The target is a DUF503 domain-containing protein from Spirochaetota.

Target sequence: MFIIIGYVKFFIEEASSLKDRRNIVKSVLRSLKNRFNISLVEWEDGEDFHYGKIGISAICNGRSSVNSLKEKIINFIDSYYPGRICDYSFQIEDIGDFDR

Starting minibinder: MKEFKLEDLSKDDLKVVEKAVLGLKFDFREYASKVGKDDSSEKVEKAIDKILRYVRRLIRERQ

Predicted structure:
């Protein structure tokens, strides 16, 4: 059993306000939630409305499933919002593997 | 676009990850409450807490 945690940063060229950023980020979250059984958070802090940030987390059975989920999430975002992802990070942890 | 390792993220970006881990913690606790707690669910909760402590350590080290 695996835990996946992720972070995705979006560039939003067309945004002209914090409200624009919020609307676009919320649209991304809604699309992801409709496709995947995952937990999502938005990060609303920061004055630069050209950048949106979301956090992603889930629990998966099996290593193949968690790697597939990671790929599907990135491909889905890039397919619906081409060129918007600037940075991302995913960490996959086997339940029972811990730092001392 | 560029993929980063968790430990290479900035302090502000690690705070987004912390919020995501906290969200998972609360969602899983709600799920376990509904289906009934057992040894398997307790192991998952402990794993989430260990990940949360790791992320919080990374954030603290950036100070």
């Amino acid at each position: 059993m695996f835990i996946i945690i992720g972070y995705v940063k979006f560039f939003i060229e067309e945004a002209s306000s914090l409200k624009d950023r919020r609307n676009i980020v919320k649209s991304v979250l809604r699309s992801l939630k409709n496709r995947f059984n995952i937990s999502l958070v938005e990060w609303e802090d920061g004055e630069d409305f050209h950048y949106g940030k979301i956090g992603i987390s889930a629990i998966c059975n099996g290593r193949s499933s968690v790697n597939s989920l990671k790929e599907k999430i990135i491909n889905f975002i890039d397919s619906y919002y081409p060129g918007r992802i600037c940075d991302y990070s995913f960490q996959i942890e086997d339940i029972g593997d811990f730092d001392r | 676009m560029k993929e980063f390792k968790l430990e290479d993220l900035s302090k502000d970006d690690l705070k987004v990850v912390e919020k995501a881990v906290l969200g998972l913690k609360f969602d899983f606790r709600e799920y376990a409450s509904k289906v009934g707690k057992d040894d398997s669910s307790e192991k998952v909760e402990k794993a989430i807490d260990k990940i949360l402590r790791y992320v919080r350590r990374l954030i603290r080290e950036r100070q």

All structures and outcomes here are computed, with each effect drawn from comparing predicted interfaces rather than from measurement.

## Leucine 6

Is the Leu6→Ala variant predicted to be a better binder than the starting design, our baseline? No, it is predicted to be worse. Leu6, in the binder's N-terminal loop, rests against the target's Gln91. Alanine is probably too short to replace that contact, although this candidate has no reliable pose in which to check.

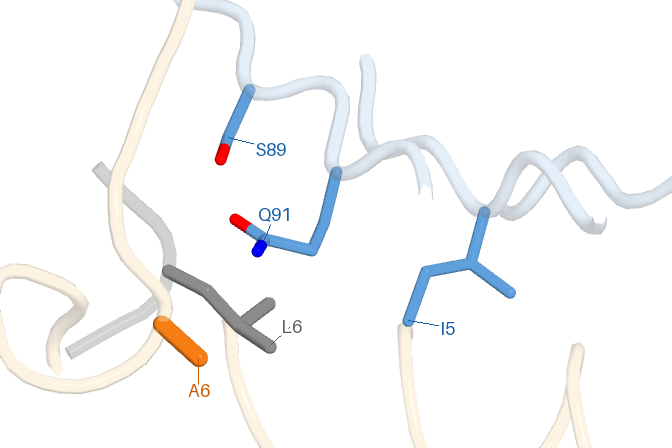
Leu6→Ala overlaid on the baseline pose near Ile5, Ser89 and Gln91, with the old side chain gray, the new one orange and target residues blue. Each close-up shows one of several predicted models, with close polar atoms joined by dashes; some don't hold up in repeat predictions, and the text doesn't count them.

## Positions 9, 16, 17 and 24

Would Leu9→Tyr, Val16→Tyr, Val17→Trp and Leu24→His together be expected to raise or lower binding? Lower it, most likely by a lot. The original side chains, in the binder's loop and first helix, cover target residues including Ile5, Tyr7, Trp43 and Ile59. Bulky rings may not fit there, but with an uncertain pose and simultaneous substitutions, we cannot single one out.

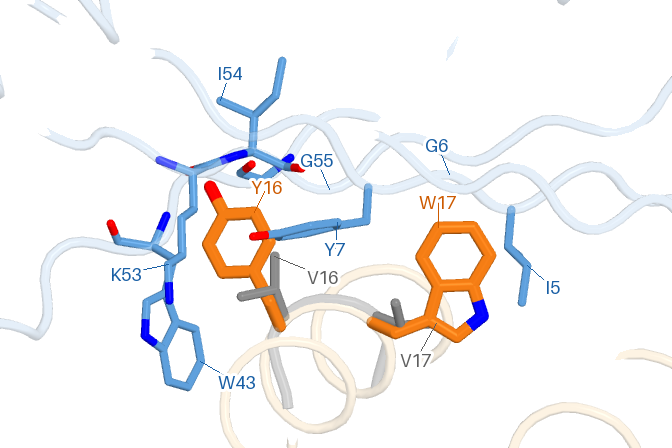
Val17→Trp and Val16→Tyr overlaid on the baseline pose near the target's Ile5, Tyr7 and Trp43.

## Glycine 23

Good or bad for predicted binding: Gly23→Gln? Very good. Glycine, in the binder's first helix, makes no lasting target contact, whereas glutamine reaches Ser39 and Val41 on a target strand. The binder's Leu6 also gains a backbone hydrogen bond to the target's Ser89. Filling unused space probably helps, and glutamine is generally the better helix former too. This candidate becomes the baseline.

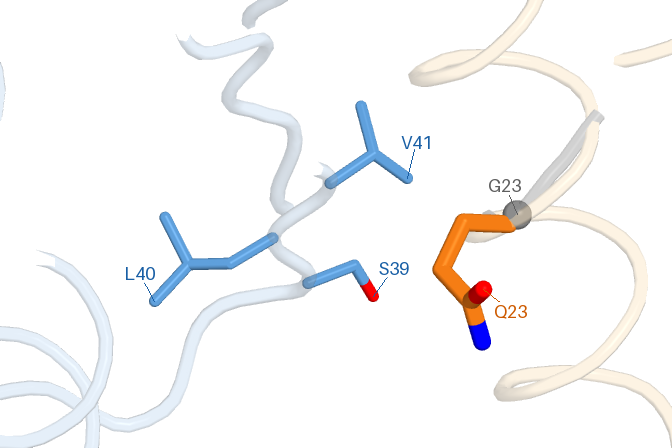
Gly23→Gln beside the target's Ser39, Leu40 and Val41.

## Positions 6, 13, 27 and 51

Would Leu6→His, Asp13→Val, Asp27→Phe and Ile51→Lys make the binder better? Probably not; it looks much worse. Valine gives up Asp13's hydrogen bond to the target's Tyr7 and salt bridge to its Lys53. Phenylalanine loses the hydrogen bond to target Ser39, and His6 lacks the backbone bond to target Ser89. In the binder's second helix, Lys51 pairs with the target's Glu93 but leaves its Ile3 and Phe98. The new salt bridge apparently cannot offset the combined losses.

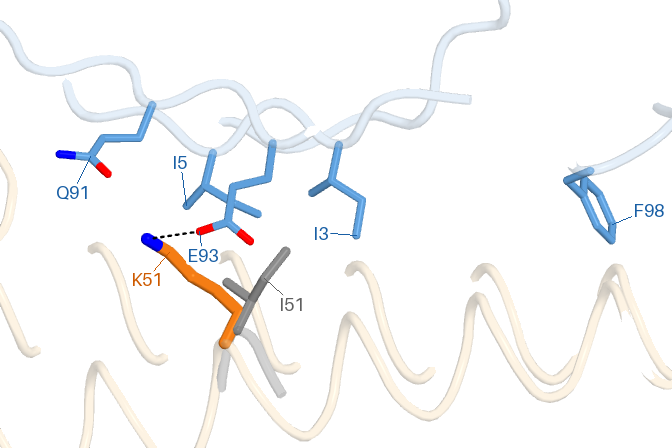
Ile51→Lys among the target's Ile3, Ile5, Glu93 and Phe98.

## Glutamate 3

Is the Glu3→Lys variant predicted to be the better binder here? No, it is predicted to be far worse. Glu3, in the binder's loop, forms a salt bridge with the target's Lys70, and the substitution puts two positive charges together instead. The binder's Lys2 also loses its backbone hydrogen bonds to the target's Cys86 and Tyr88, suggesting that repulsion unsettles the whole terminus.

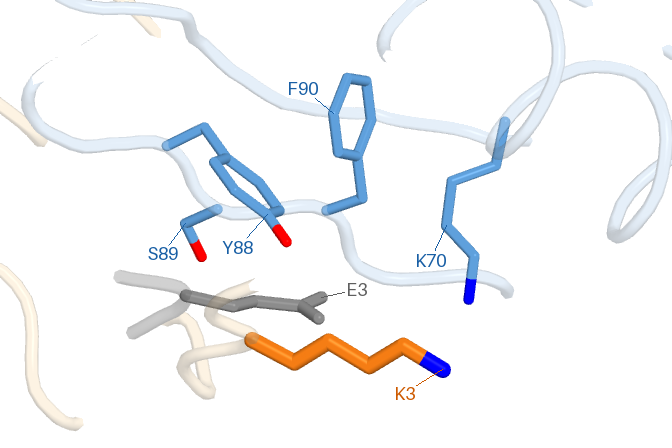
Glu3→Lys near the target's Lys70 and Tyr88.

## Positions 13, 16, 48 and 54

Relative to the baseline, would Asp13→Glu, Val16→Tyr, Ile48→Glu and Tyr54→Trp be expected to raise or lower binding? Lower it sharply, most likely. The pose shifts, and Glu13 keeps neither of aspartate's links to the target's Tyr7 and Lys53. Tyr16 hydrogen-bonds to the backbone of target Glu44, and Trp54 reaches target Glu93 and Phe98. Glu48 brings a charge against the target's nonpolar Ile59, which may be costly, but the effects cannot be separated.

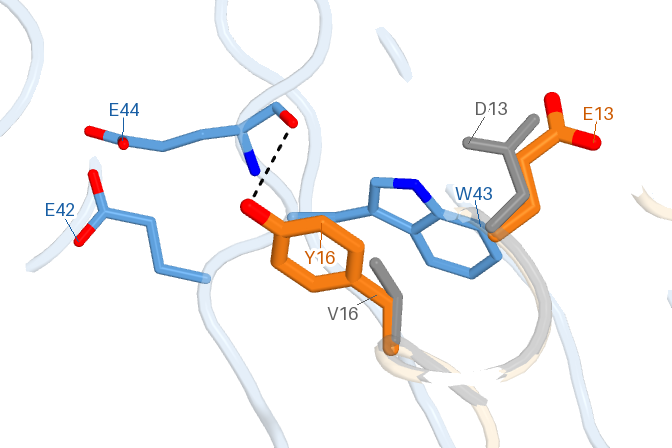
Val16→Tyr and Asp13→Glu near the target's Glu42, Trp43 and Glu44, with the old binder overlaid on the new pose.

## Valine 16

Good or bad for predicted binding: Val16→Asn? Good. Valine, in the binder's first helix, touches the target's Tyr7, Trp43, Lys53 and Ile54. Asparagine stays against Trp43 and hydrogen-bonds to the backbone of Glu44 in the same target loop. The pose shifts, and the binder's Lys2 trades backbone bonds with target Cys86 and Tyr88 for bonds with Ser89 and Phe90.

Tyr16 reaches the same loop in the previous candidate, so that hydrogen bond is no guarantee. A compact polar side chain may simply suit the new arrangement. Asn16 joins the baseline.

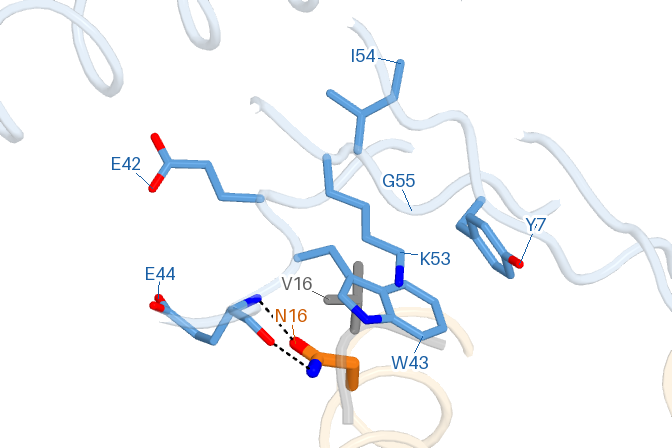
Val16→Asn among the target's Tyr7, Trp43, Glu44 and Lys53.

## Positions 5, 23, 51 and 54

Would Lys5→Phe, Gln23→Asn, Ile51→Thr and Tyr54→Ala make the binder better? Probably not; it looks far worse. Phe5 only grazes the target, as lysine does, while Asn23 swaps contact with target Ser39 for a hydrogen bond to the Leu40 backbone. Thr51 bonds to the target's Glu93 but leaves its Ile3 and Phe98, and Ala54 loses target Phe98 and Arg100. Stripping nonpolar surface from the second helix is a plausible cause, though it is not tested alone.

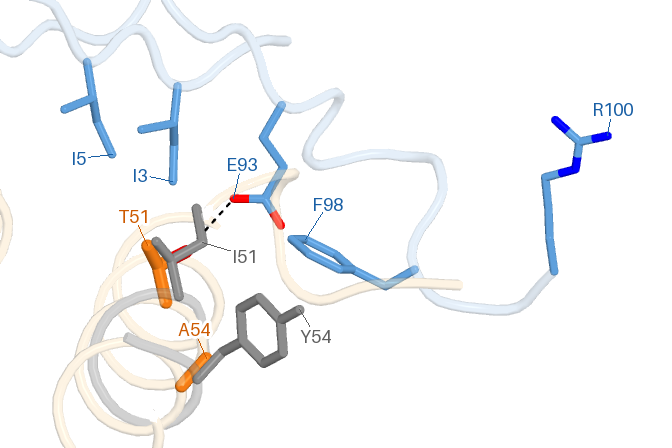
Ile51→Thr and Tyr54→Ala facing the target's Ile3, Glu93, Phe98 and Arg100.

## Leucine at position 4

Is the Phe4→Leu variant predicted to be the better binder? No, it is predicted to be worse. The binder's Phe4 now lies across two target strands, touching Gly6, Tyr7, Ser89, Phe90 and Gln91. Leucine keeps most of these and makes backbone hydrogen bonds, but misses Gly6. Elsewhere, the binder's Glu7 and Tyr54 lose the target's Arg100. A broad ring seems to seat the loop better.

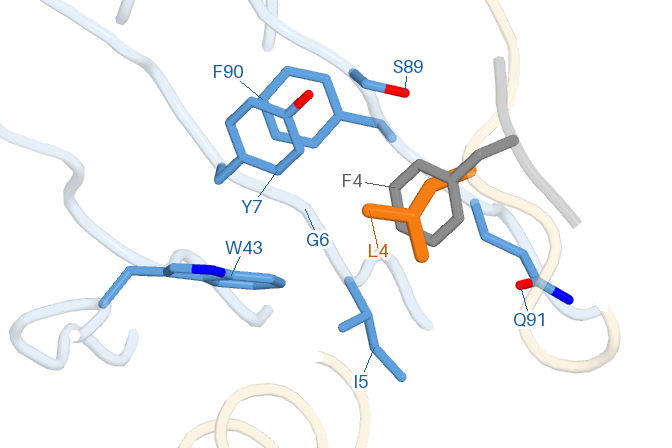
Phe4→Leu near the target's Gly6, Tyr7, Ser89 and Phe90.

## Methionine at position 4

Would the more flexible Phe4→Met be expected to raise or lower binding? Lower it, most likely. Methionine also misses the target's Gly6, and the same contacts with its Arg100 disappear. As with leucine, the binder's Lys2 loses its backbone bond to target Phe90. Both results suggest that this site needs aromatic shape as well as hydrophobicity.

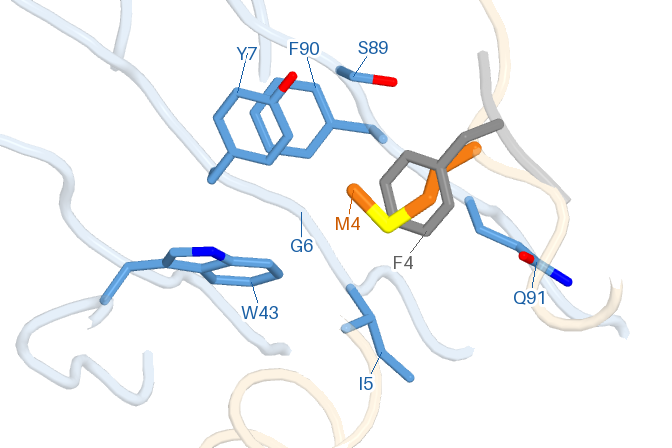
Phe4→Met near the target's Gly6, Tyr7, Ser89 and Phe90.

## Phenylalanine 28

Good or bad for predicted binding: Phe28→Tyr? Neither. Either ring, projecting from the binder's first helix, leans on the target's Ile59, and the added hydroxyl finds no target partner. The baseline keeps phenylalanine.

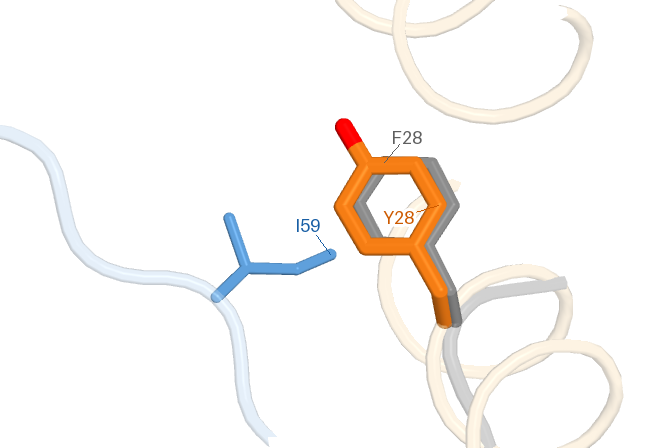
Phe28→Tyr beside the target's Ile59.

## Aspartate 13

Would Asp13→Ile make the binder better? Probably not; it looks much worse. In the current pose, the binder's Asp13 lies against the target's Trp43 and close to its Asp45, so removing the charge might seem helpful. Yet isoleucine hardly reaches Trp43, and the binder's Phe28 loses target Ile59. Aspartate often stabilizes the start of a helix, which may matter here, but the contacts do not fully explain so large a drop.

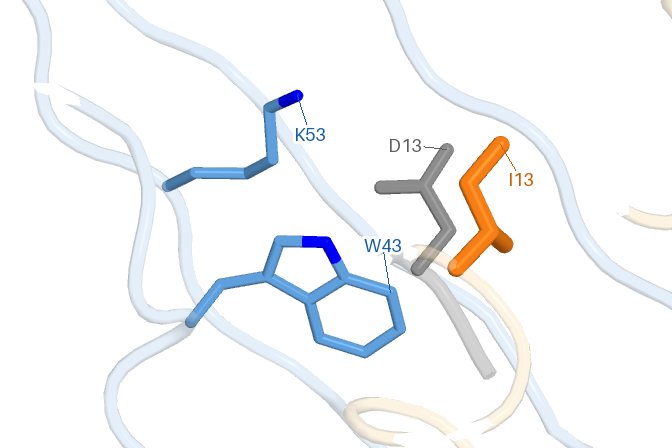
Asp13→Ile near the target's Trp43 and Lys53.

## Positions 4, 13, 24 and 50

Is the candidate with Phe4→Leu, Asp13→Ser, Leu24→Met and Lys50→Tyr predicted to be the better binder? No, it is predicted to be worse. Leu4 again misses the target's Gly6, Ser13 only brushes its Trp43, and Met24 loses its Ser39. Tyr50 meets target Phe98 just as lysine does. Phe4→Leu is unfavorable alone and could account for the result, leaving the other substitutions unresolved.

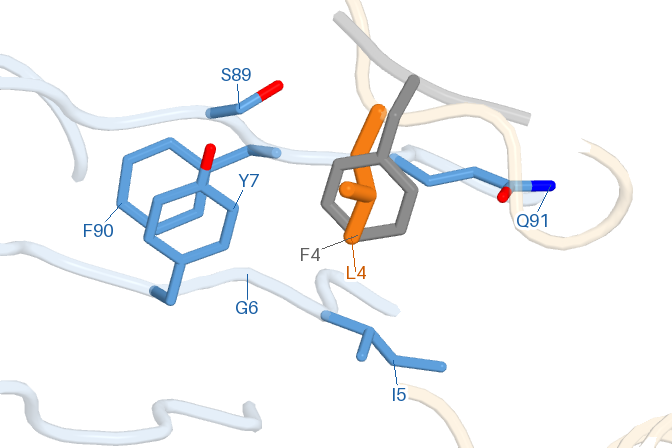
Phe4→Leu near the target's Ile5, Gly6, Tyr7 and Gln91.

## Lysine 43

Relative to the baseline, would Lys43→Trp be expected to raise or lower binding? Neither; it would likely leave binding unchanged. Lys43, in the binder's second helix, skims the target's Ile95, while tryptophan spreads along the target loop from Ile95 to Phe98. The contacts do not explain why this brings no gain, though that loop may be too mobile to reward them. Lysine stays.

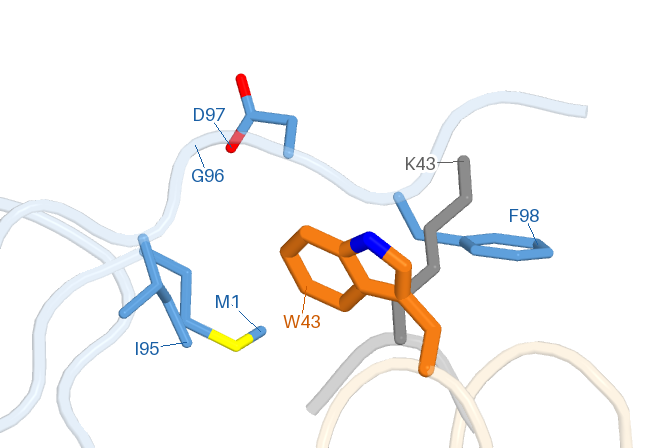
Lys43→Trp along the target's Ile95, Gly96, Asp97 and Phe98.

## Tyrosine at position 3

Good or bad for predicted binding: Glu3→Tyr? Neither good nor bad. Since the pose shift, the binder's Glu3 has only a glancing contact with the target's Lys70, so there is no salt bridge to lose. Tyrosine hydrogen-bonds to that lysine and touches target Ile92, apparently an even trade. Glutamate remains in the baseline.

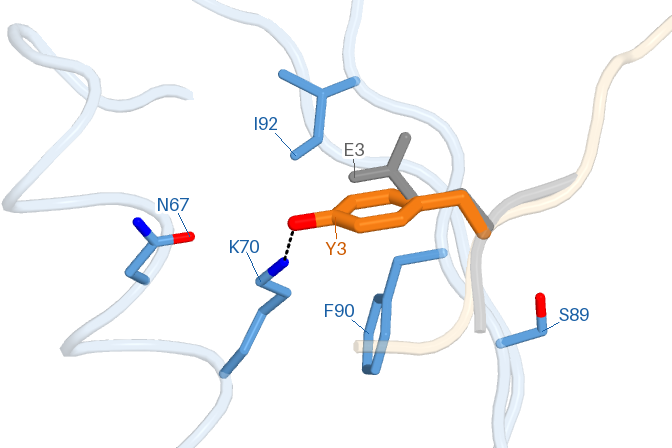
Glu3→Tyr near the target's Lys70, Phe90 and Ile92.

## Leucine at position 3

Would Glu3→Leu make the binder better? Probably not; it looks worse. Leucine makes only faint contact with the target's Ser89 and Phe90 and offers its Lys70 nothing. Despite gains along the second helix, the binder's Met1 loses target Tyr88 and its Glu7 loses target Arg100. Taken together, the variants suggest that position 3 prefers a group able to accept a hydrogen bond, as glutamate and tyrosine can, and leucine and lysine cannot.

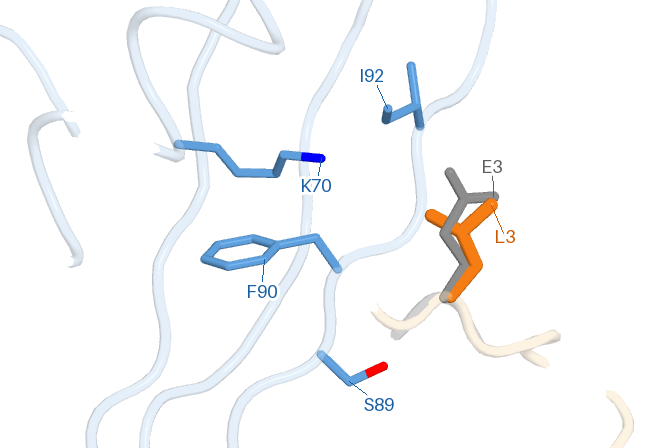
Glu3→Leu near the target's Lys70, Ser89 and Phe90.

## Positions 5, 16, 23 and 48

Is the candidate with Lys5→Tyr, Asn16→Ala, Gln23→Arg and Ile48→Leu predicted to be the better binder? No, it is predicted to be far worse. Tyr5 stays peripheral, Arg23 keeps glutamine's partners, and Leu48 meets the target's Ile3. Ala16 cannot bond to the backbone of target Glu44. The binder's Asp13 returns to target Tyr7 and Lys53, while its Lys2 lets go of target Ser89 and Phe90. This looks like a reversal of what Asn16 achieves, although the other substitutions may contribute.

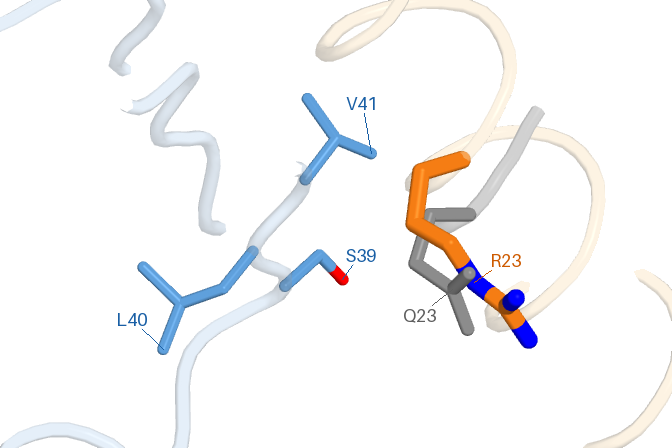
Gln23→Arg beside the target's Ser39, Leu40 and Val41.

## Positions 1, 2, 19 and 20

Would Met1→Ser, Lys2→Gly, Lys19→Arg and Ala20→Leu be expected to raise or lower binding? Raise it, most likely. Ala20, in the binder's first helix, offers just a backbone hydrogen bond to the target's Ser57, whereas leucine nestles against target Leu40, Val41, Gly55, Ile56 and Ser57. Ser1 and Gly2 both pair with the backbone of target Tyr88, and Gly2 keeps the bonds to Ser89 and Phe90. Arg19 retains the hydrogen bond to the target's Glu42 backbone.

The salt bridges from the binder's Lys2 to target Asp87 and from its Lys19 to target Glu44 are lost. Better filling and backbone pairing plausibly outweigh them, but no substitution can take the credit alone. All four enter the baseline.

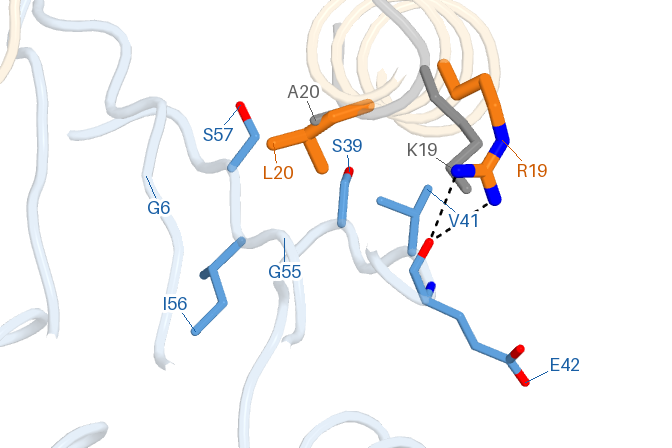
Ala20→Leu and Lys19→Arg against the target's Val41, Glu42, Gly55 and Ser57.

## Valine 44

Good or bad for predicted binding: Val44→Ile? Neither. In the binder's second helix, isoleucine keeps valine's contacts with the target's Met1 and Ile95 but loses its Ile59. The extra carbon seems to buy nothing, so valine stays.

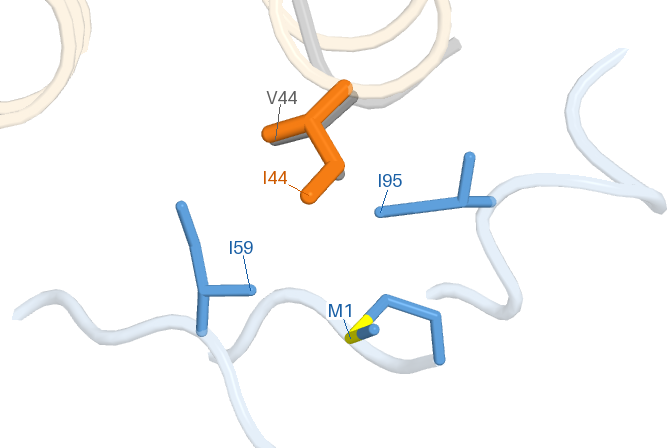
Val44→Ile among the target's Met1, Ile59 and Ile95.

## What does this target want?

The best design carries Gly23→Gln, Val16→Asn, Met1→Ser, Lys2→Gly, Lys19→Arg and Ala20→Leu. It has a confidently modelled interface and is predicted to bind far better than the starting design.

Final sequence: SGEFKLEDLSKDDLKNVERLVLQLKFDFREYASKVGKDDSSEKVEKAIDKILRYVRRLIRERQ

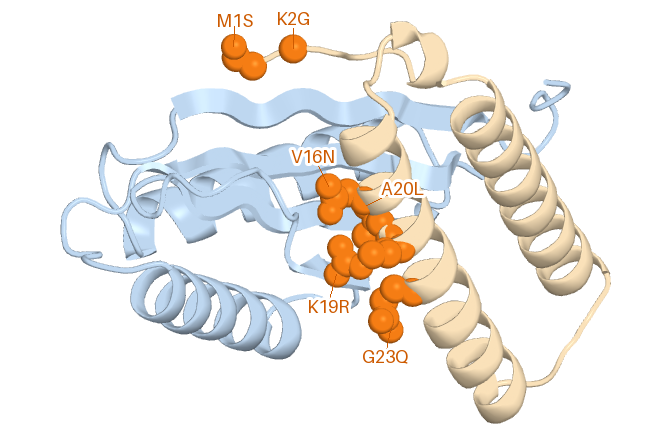
The final complex, with the target pale blue, the binder pale orange and side chains that differ from the start as orange spheres.

In the binder's N-terminal loop, the predictions favor backbone pairing with the target strand from Tyr88 to Gln91. They also favor an aromatic ring at position 4, leucine over alanine at 6, and glutamate or tyrosine at 3.

In the first helix, they favor Asp13 and a compact, polar Asn16 beside the target's Trp43 loop, with Gln23 reaching target Val41. The binder's Leu20, Leu24 and Phe28 cover the target's sheet, and its Asp27 pairs with target Lys33 and Ser39. In the second helix, Val44, Ile51 and Tyr54 supply nonpolar surface for target residues including Ile3, Ile95 and Phe98. Of these, Leu20, Leu24, Asp27, Ile51 and Tyr54 are tested only in combinations, so their individual roles are less certain.

The predictions argue against a positive charge near the target's Lys70, leucine or methionine at binder position 4, isoleucine at 13, and crowding several large rings onto the sheet at once. Extra bulk at binder positions 28, 43 and 44 is tolerated but brings no predicted gain.